The target is the zonular occludens toxin domain-containing protein of Pseudomonas aeruginosa.

Target sequence: RVIITNVRGLTRERIFQVMPETPSSCDVINLDLEDLDDMEKMRTWFMWAPRGAFIIFDETQLIFLKSWREADLKRFDFPDGPEAAKASGRPMGWLDAWTRHRHFNWDIILTTPNIAYIRDDIRM

Starting nanobody, numbered sequentially along the chain: QVQLQESGGGLVQAGGSLRLSCAASGSIFRKSIFTWYRQAPGKQREWVATMVKEDISFYASSVEGRFTLSRDNAKNTVYLQMNSLKPEDTAVYYCNLLRKGLMYWGQGTQVTVSS

Modelled complex:
């Protein structure tokens, strides 16, 4: 069980305090909003996160920019196309990741100061 | 020319150990996410383990406690130490590297665990 988050101070111990049924083998991966390489890892989370991961991202408007147009999202297409994505057990691209995340058993919590800052394609 | 090179596969009896290596060029090694996958004949490719940062790794439940990731920055190499091997671990093992939205794959190394 893997938790992927950018929330400071979110540790295994603190999660256990809030959700006591959390397994003792829960791994917490903390990514830093101010680190450029961590930002890239957050933006591409669905390309590397294991099945069943729990995604908890704060300040979502800084991670997934509302200004991105369809052409900008093509960078998230799985390399070598849809058959390679299927063979690797990965989404084909941006829209596939956000519309079919339950197929991969991902639980996703996104927070933002204002829901209007969040892209329509990930609000659902 | 080769971006990723796996090695260390072989034939081993159940209960044995192997260490797989994934060597990358220096230009793509730093700050990359490394993933090991495996594929048995007629089966879909299966996630095994991922190293997100130098000291942060996580594992599939089927291998947790038996497999360990590590790295040698001087050799630009990530290792998968596989202990307590089972026949079910028989597969071709692939190293995958993700950096800045680009994926690199090795050619694979065969691991065969006999009962």
């Amino acid at each position: 069980r893997v938790i992927i988050t950018n929330v400071r101070g979110l540790t295994r111990e603190r999660i256990f305090q809030v959700m006591p049924e959390t397994p003792s083998s829960c791994d917490v991966i903390n990514l830093d909003l101010e680190d450029l390489d961590d930002m890239e890892k957050m933006r591409t989370w669905f390309m590397w996160a294991p099945r069943g991961a729990f995604i908890i991202f704060d300040e979502t408007q800084l991670i997934f920019l509302k200004s991105w147009r369809e052409a900008d999202l093509k960078r998230f297409d799985f390399p070598d196309g849809p058959e390679a994505a299927k063979a690797s057990g990965r989404p084909m691209g941006w829209l596939d990741a956000w519309t079919r995340h339950r197929h991969f058993n991902w639980d996703i919590i996104l927070t933002t100061p204002n829901i209007a800052y969040i892209r329509d394609d990930i609000r659902m | 020319q080769v971006q990723l090179q796996e090695s260390g596969g072989g034939l081993v009896q159940a209960g044995g150990s192997l260490r797989l290596s994934c060597a990358a060029s220096g230009s793509i090694f730093r700050k990359s996410i490394f993933t090991w996958y495996r594929q048995a004949p007629g089966k879909q490719r299966e996630w095994v383990a991922t190293m997100v940062k130098e000291d942060i790794s996580f594992y599939a439940s089927s291998v947790e406690g038996r497999f360990t990731l590590s790295r040698d920055n001087a050799k630009n190499t990530v290792y998968l130490q596989m202990n307590s091997l089972k026949p079910e671990d028989t597969a071709v093992y692939y190293c995958n590297l993700l950096r800045k939205g680009l994926m690199y794959w090795g050619q694979g190394t065969q691991v065969t665990v006999s009962s």

All structures and effects described here are computed predictions, unverified by measurement.

## Candidate 1

The replacement p.Phe58Asn changes a CDR2 ring that lies against target Val2, Ile29, Trp48 and Pro50. Compared with the starting reference, predicted binding is equivalent, and the reference stays. Asn58 reaches only Val2, so the ring's broad coverage appears dispensable.

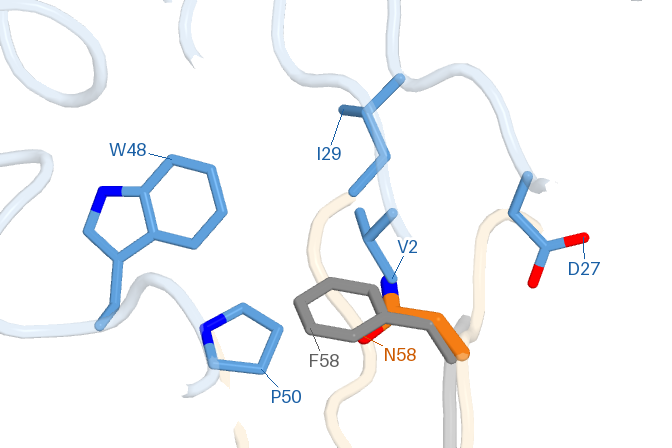
p.Phe58Asn (old side chain gray, new orange) beside target Val2, Ile29, Trp48 and Pro50 (blue). In every panel, a dashed line is a polar contact in that particular model; only those that persist from model to model count as bonds in the text.

## Candidate 2

Here p.Lys31Arg accompanies p.Val52Ile. Lys31 in CDR1 forms a salt bridge with target Asp37; Val52 in CDR2 touches target Ile29 and Trp48 and has a backbone hydrogen bond to Lys41. With both replacements, the modelled complex holds as before, and the reference stays. These conservative changes preserve the interactions, and Ile52 adds contact with Lys41 to no evident benefit.

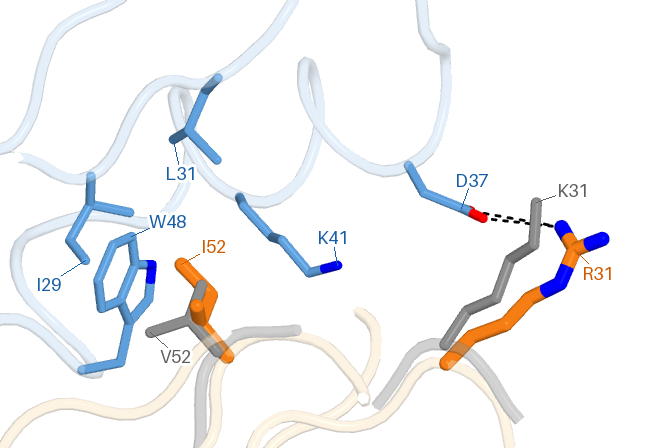
p.Lys31Arg and p.Val52Ile near target Ile29, Asp37, Lys41 and Trp48.

## Candidate 3

The replacement p.Gly101Ala alters a CDR3 residue that only grazes target Glu40 and Met47. The prediction is that it strengthens binding, and it enters the reference. Ala101 rests against target Met47 and Arg75. Its methyl group probably fills a small gap and may also steady the loop.

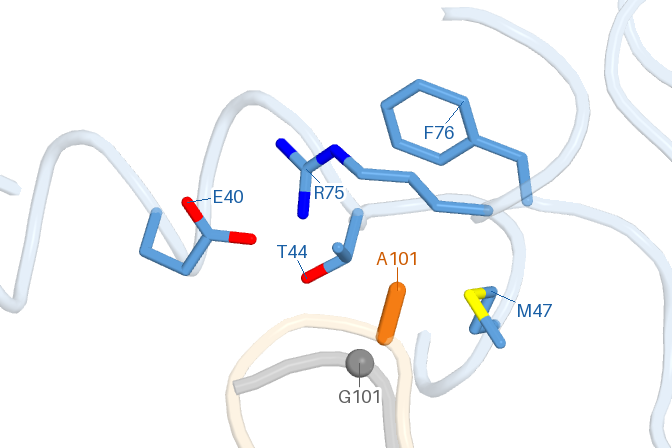
p.Gly101Ala near target Glu40, Met47 and Arg75.

## Candidate 4

In CDR2, p.Lys53Gly replaces a lysine that pairs with target Asp38. Predicted recognition of the target is far poorer, and the variant is dropped. Gly53 makes no lasting contact. Binder Val52 also loses its hydrogen bond to target Lys41, and Phe58 leaves target Trp48, suggesting that the lysine anchors the whole loop or that glycine makes it too flexible.

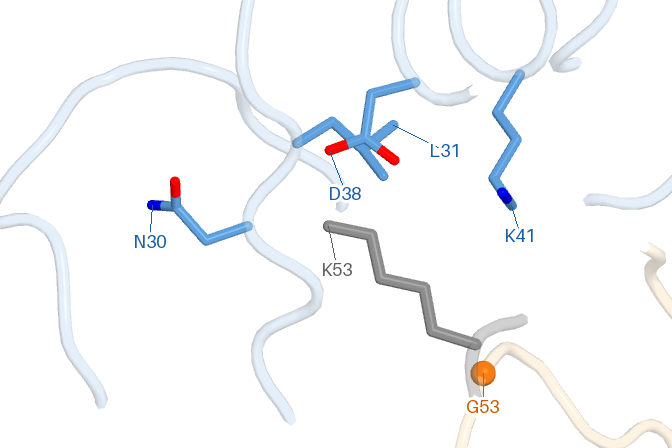
p.Lys53Gly near target Asn30, Asp38 and Lys41.

## Candidate 5

This candidate combines p.Ile33Leu and p.Leu98Tyr. Ile33 in CDR1 touches target Lys41 and Trp48, while Leu98 in CDR3 touches target Met47 and Trp48. Against the reference, predicted binding is much worse, and neither is kept. The model cannot place the nanobody reliably. Reshaping both sides of the Trp48 contact may spoil a close fit, but the effects cannot be separated.

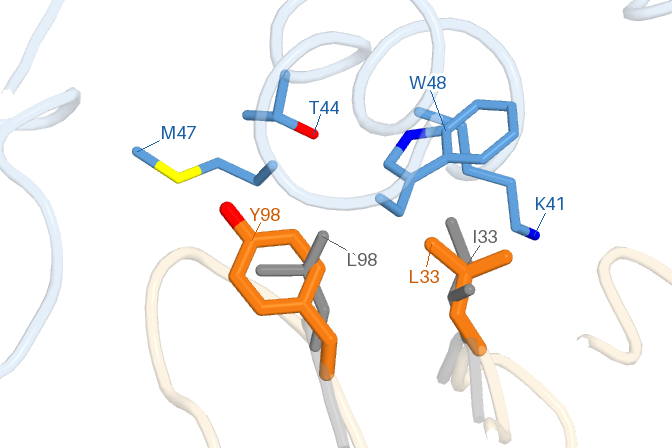
p.Ile33Leu and p.Leu98Tyr near target Lys41, Met47 and Trp48.

## Candidate 6

The replacement p.Met103Asn changes a CDR3 side chain nestled against target Met47, Phe78 and Pro79. Owing to it, the modelled complex weakens greatly, so methionine stays. Asn103 retains only Pro79. A short, polar amide is probably a poor cover for this hydrophobic patch.

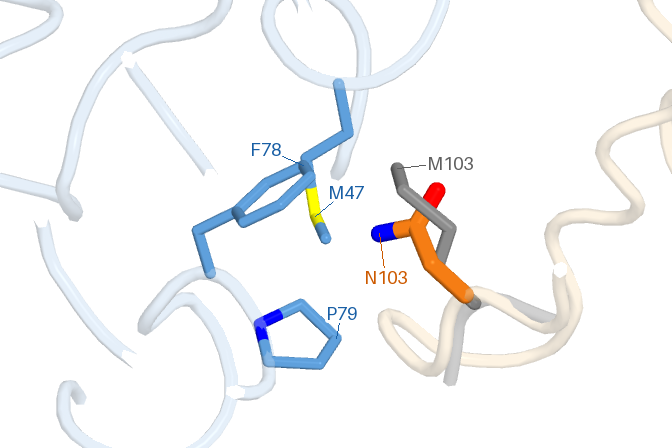
p.Met103Asn beside target Met47, Phe78 and Pro79.

## Candidate 7

With p.Ile33Val, the residue touching target Lys41 and Trp48 becomes one carbon smaller. The expectation is that this weakens binding, and the reference stays. Val33 keeps both partners, but binder Lys100 loses target Glu40 and Ala101 loses target Arg75. The smaller side chain may let the nanobody settle differently, at a cost to CDR3.

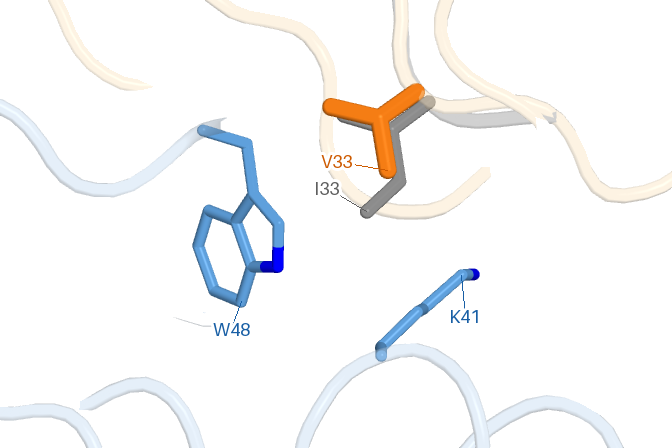
p.Ile33Val beside target Lys41 and Trp48.

## Candidate 8

Here p.Phe34Leu accompanies p.Ile56Val. Phe34 in CDR1 has no persistent target contact, and Ile56 in CDR2 touches target Ile29. Predicted recognition is better, and both replacements join the reference. Leu34 remains off the interface, Val56 still meets Ile29, and binder Lys53 gains a hydrogen bond to the backbone of target Asn30. CDR2 may sit more favorably, though neither replacement can be credited alone.

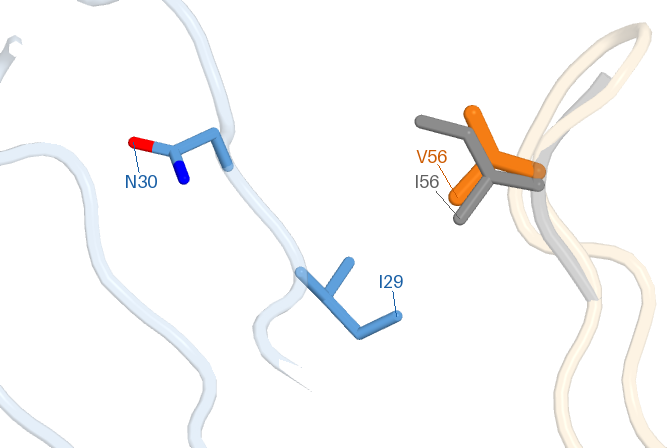
p.Ile56Val beside target Ile29 and Asn30.

## Candidate 9

The replacement p.Val52Tyr puts an aromatic ring where valine meets target Ile29 and Trp48 and bonds through the backbone to Lys41. Set against the reference, predicted binding is far worse, and valine stays. No dependable binding arrangement emerges. Since isoleucine was tolerated earlier, tyrosine probably exceeds the available room.

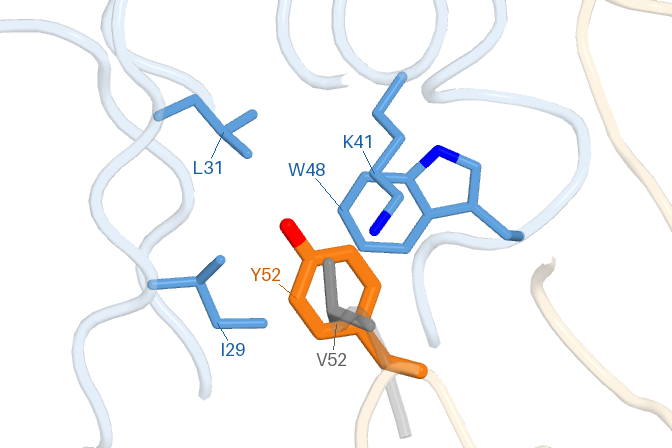
p.Val52Tyr near target Ile29, Lys41 and Trp48.

## Candidate 10

This candidate pairs p.Phe58Asp with p.Leu98Tyr. Phe58 now touches target Val2, Asp27, Ile29, Trp48 and Pro50, and Leu98 touches target Met47 and Trp48. With this pair, the modelled complex weakens sharply, and both are discarded. Its geometry is too uncertain to assign contacts. Asp58 might repel target Asp27, but Tyr98, shared with candidate 5, could equally be responsible.

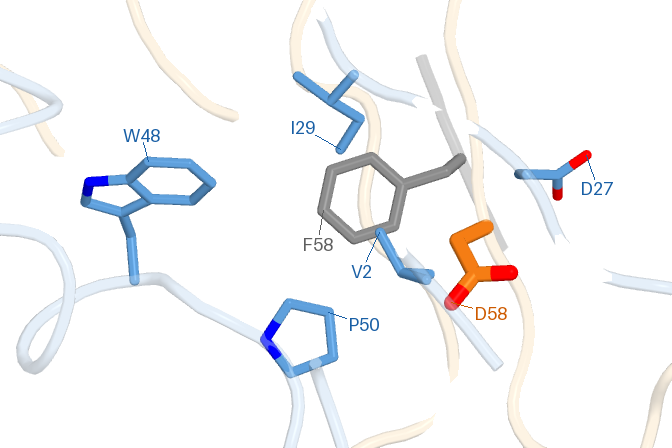
p.Phe58Asp near target Val2, Asp27, Ile29, Trp48 and Pro50.

## Candidate 11

In CDR3, p.Lys100Gln neutralizes a residue lying against target Glu40. The prediction is that binding is essentially unchanged, so the reference stays. Gln100 keeps that contact, while binder Arg99 loses its salt bridge to target Asp37. Neither the charge at position 100 nor that bridge seems essential.

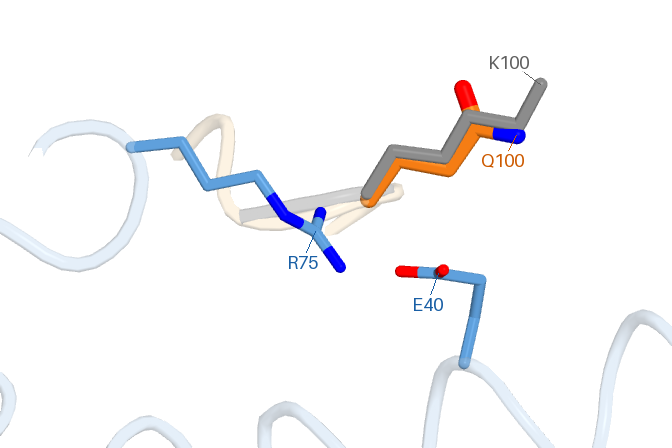
p.Lys100Gln near target Glu40 and Arg75.

## Candidate 12

The replacement p.Leu98Trp enlarges the side chain facing target Met47 and Trp48. Predicted recognition is poorer, and leucine stays. Trp98 keeps both partners, reaches target Pro79 and hydrogen-bonds to target Thr44. However, binder Lys100 loses target Glu40, Ala101 loses target Met47, and framework Arg45 shifts its hydrogen bond from target Ser88 to the Ala87 backbone. The bulky ring seems to gain contacts by displacing its neighbors.

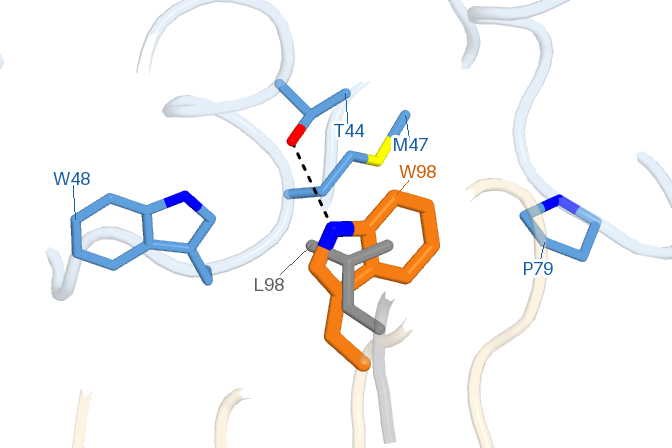
p.Leu98Trp among target Thr44, Met47, Trp48 and Pro79.

## Candidate 13

With p.Arg99Tyr, an aromatic residue replaces the CDR3 arginine that forms a salt bridge with target Asp37. Compared with the reference, predicted binding is better, and the replacement is carried forward. Tyr99 has no consistent target contact, so the contacts do not explain the gain. An effect on loop shape is possible.

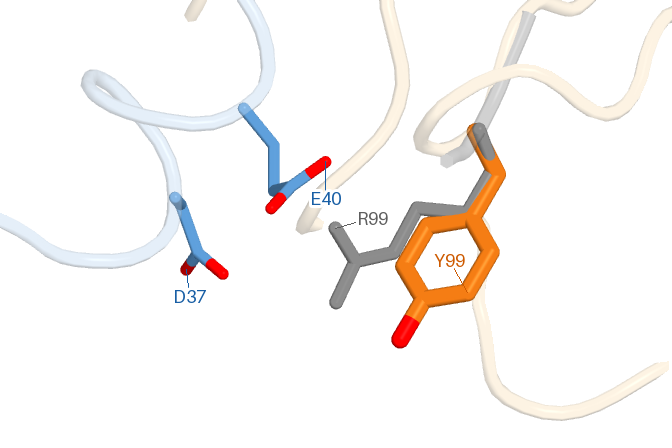
p.Arg99Tyr near target Asp37 and Glu40.

## Candidate 14

The replacement p.Val52Tyr returns on the updated reference, where valine still meets target Ile29, Trp48 and, through the backbone, Lys41. Owing to it, the modelled complex weakens greatly, and the reference stays. Tyr52 keeps these partners, reaches target Leu31 and hydrogen-bonds to target Asp38, while binder Trp105 gains target Phe78. Yet binder Lys53 loses its bridge to Asp38, Val56 leaves Ile29, and Lys31 leaves target Asp37. Crowding again seems likely, here disrupting the Lys53 anchor.

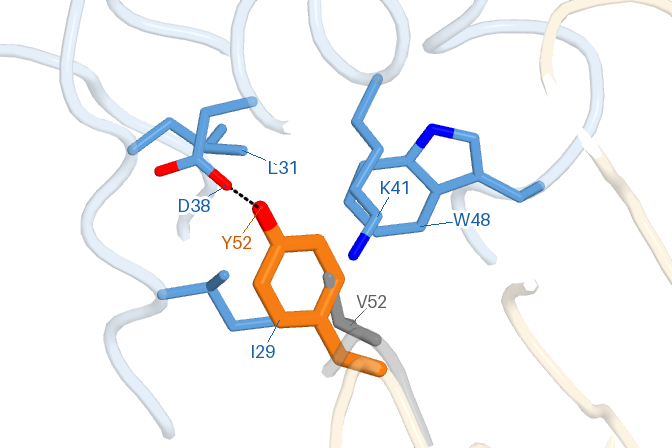
p.Val52Tyr among target Ile29, Leu31, Asp38, Lys41 and Trp48.

## Candidate 15

The replacement p.Lys31Glu reverses the charge of a residue that now touches target Asp37 without a salt bridge. The expectation is that binding stays about the same, and lysine is retained. Glu31 still touches Asp37 despite their like charges. Solvent may screen the repulsion, as this position seems indifferent to charge.

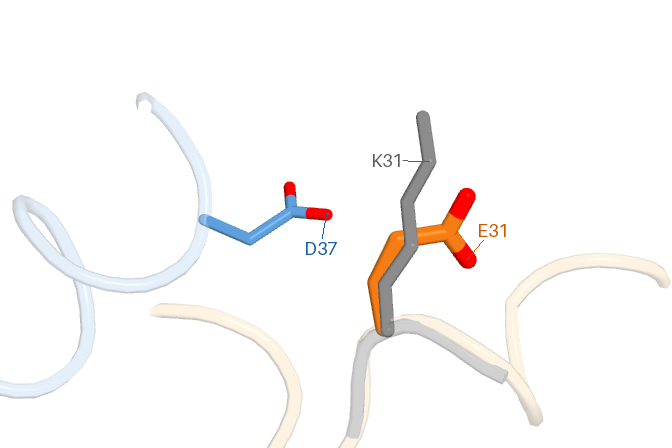
p.Lys31Glu beside target Asp37.

## Candidate 16

Here p.Ser32Ala accompanies p.Phe58Ile. Ser32 in CDR1 makes no regular target contact, while Phe58 covers target Val2, Asp27, Ile29, Trp48 and Pro50. Predicted recognition is intact but no better, so the reference stays. Ala32 remains out of contact, and Ile58 gives up only Trp48. As with asparagine, position 58 appears to manage without a ring.

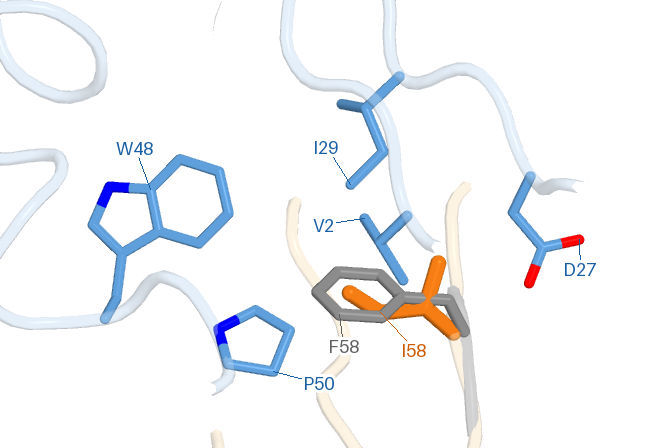
p.Phe58Ile near target Val2, Asp27, Ile29, Trp48 and Pro50.

## Candidate 17

The replacement p.Ile33Phe enlarges the CDR1 side chain against target Lys41 and Trp48. Weighed against the reference, predicted binding is much worse, and isoleucine stays. The model finds no reliable placement for the nanobody. With valine also unfavorable, this site probably needs isoleucine's particular size and shape.

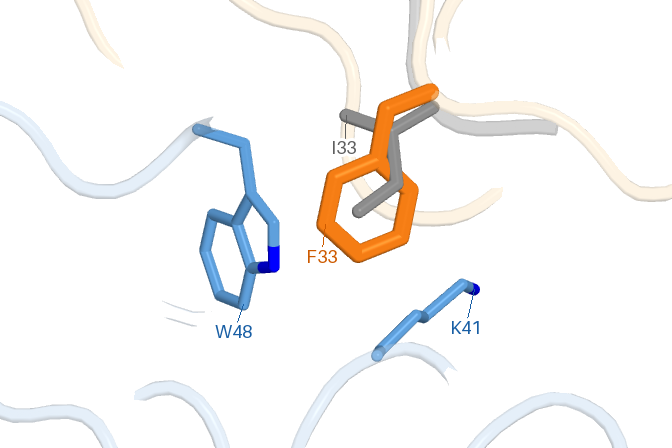
p.Ile33Phe near target Lys41 and Trp48.

## The resulting design

The best design is candidate 13, carrying p.Phe34Leu, p.Ile56Val, p.Arg99Tyr and p.Gly101Ala. It is predicted to bind far better than the starting nanobody, with a confidently modelled interface.

Final sequence: QVQLQESGGGLVQAGGSLRLSCAASGSIFRKSILTWYRQAPGKQREWVATMVKEDVSFYASSVEGRFTLSRDNAKNTVYLQMNSLKPEDTAVYYCNLLYKALMYWGQGTQVTVSS

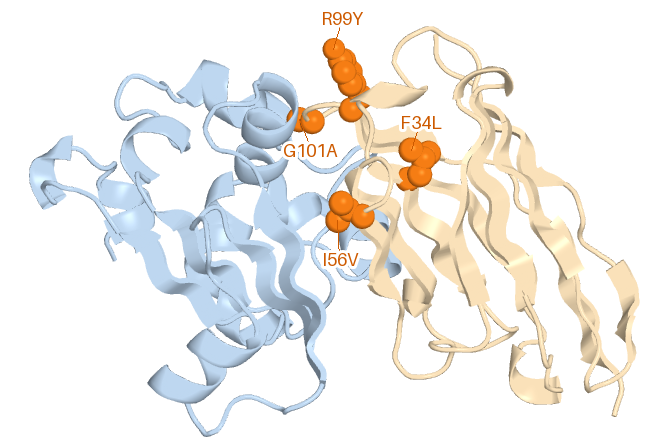
The final complex, with the target pale blue, the binder pale orange and side chains that differ from the start as orange spheres.

## What the target wants

The predictions favor closely fitted, nonaromatic hydrophobic side chains around target Met47 and Trp48: binder Ile33, Leu98, and valine or isoleucine at 52. They also favor Met103 over the target's Met47, Phe78 and Pro79 patch, and Ala101 against target Met47 and Arg75. The charged interaction that appears to matter most joins binder Lys53 to target Asp38. Framework Tyr37, Arg45 and Trp47 meet target Arg90, Ser88 and Pro50, respectively, but their importance is untested.

Binder positions 31 and 100 need no positive charge in the model, and position 58 accepts asparagine or isoleucine. Tyrosine is preferred to arginine at 99, and Leu34 with Val56 is favored as a pair.

The predictions argue against aromatic rings at binder positions 33, 52 and 98, shortening Ile33, removing the Lys53 side chain, and placing a short polar residue at 103. On this target, added contacts appear worthwhile only when the surrounding loops keep their fit.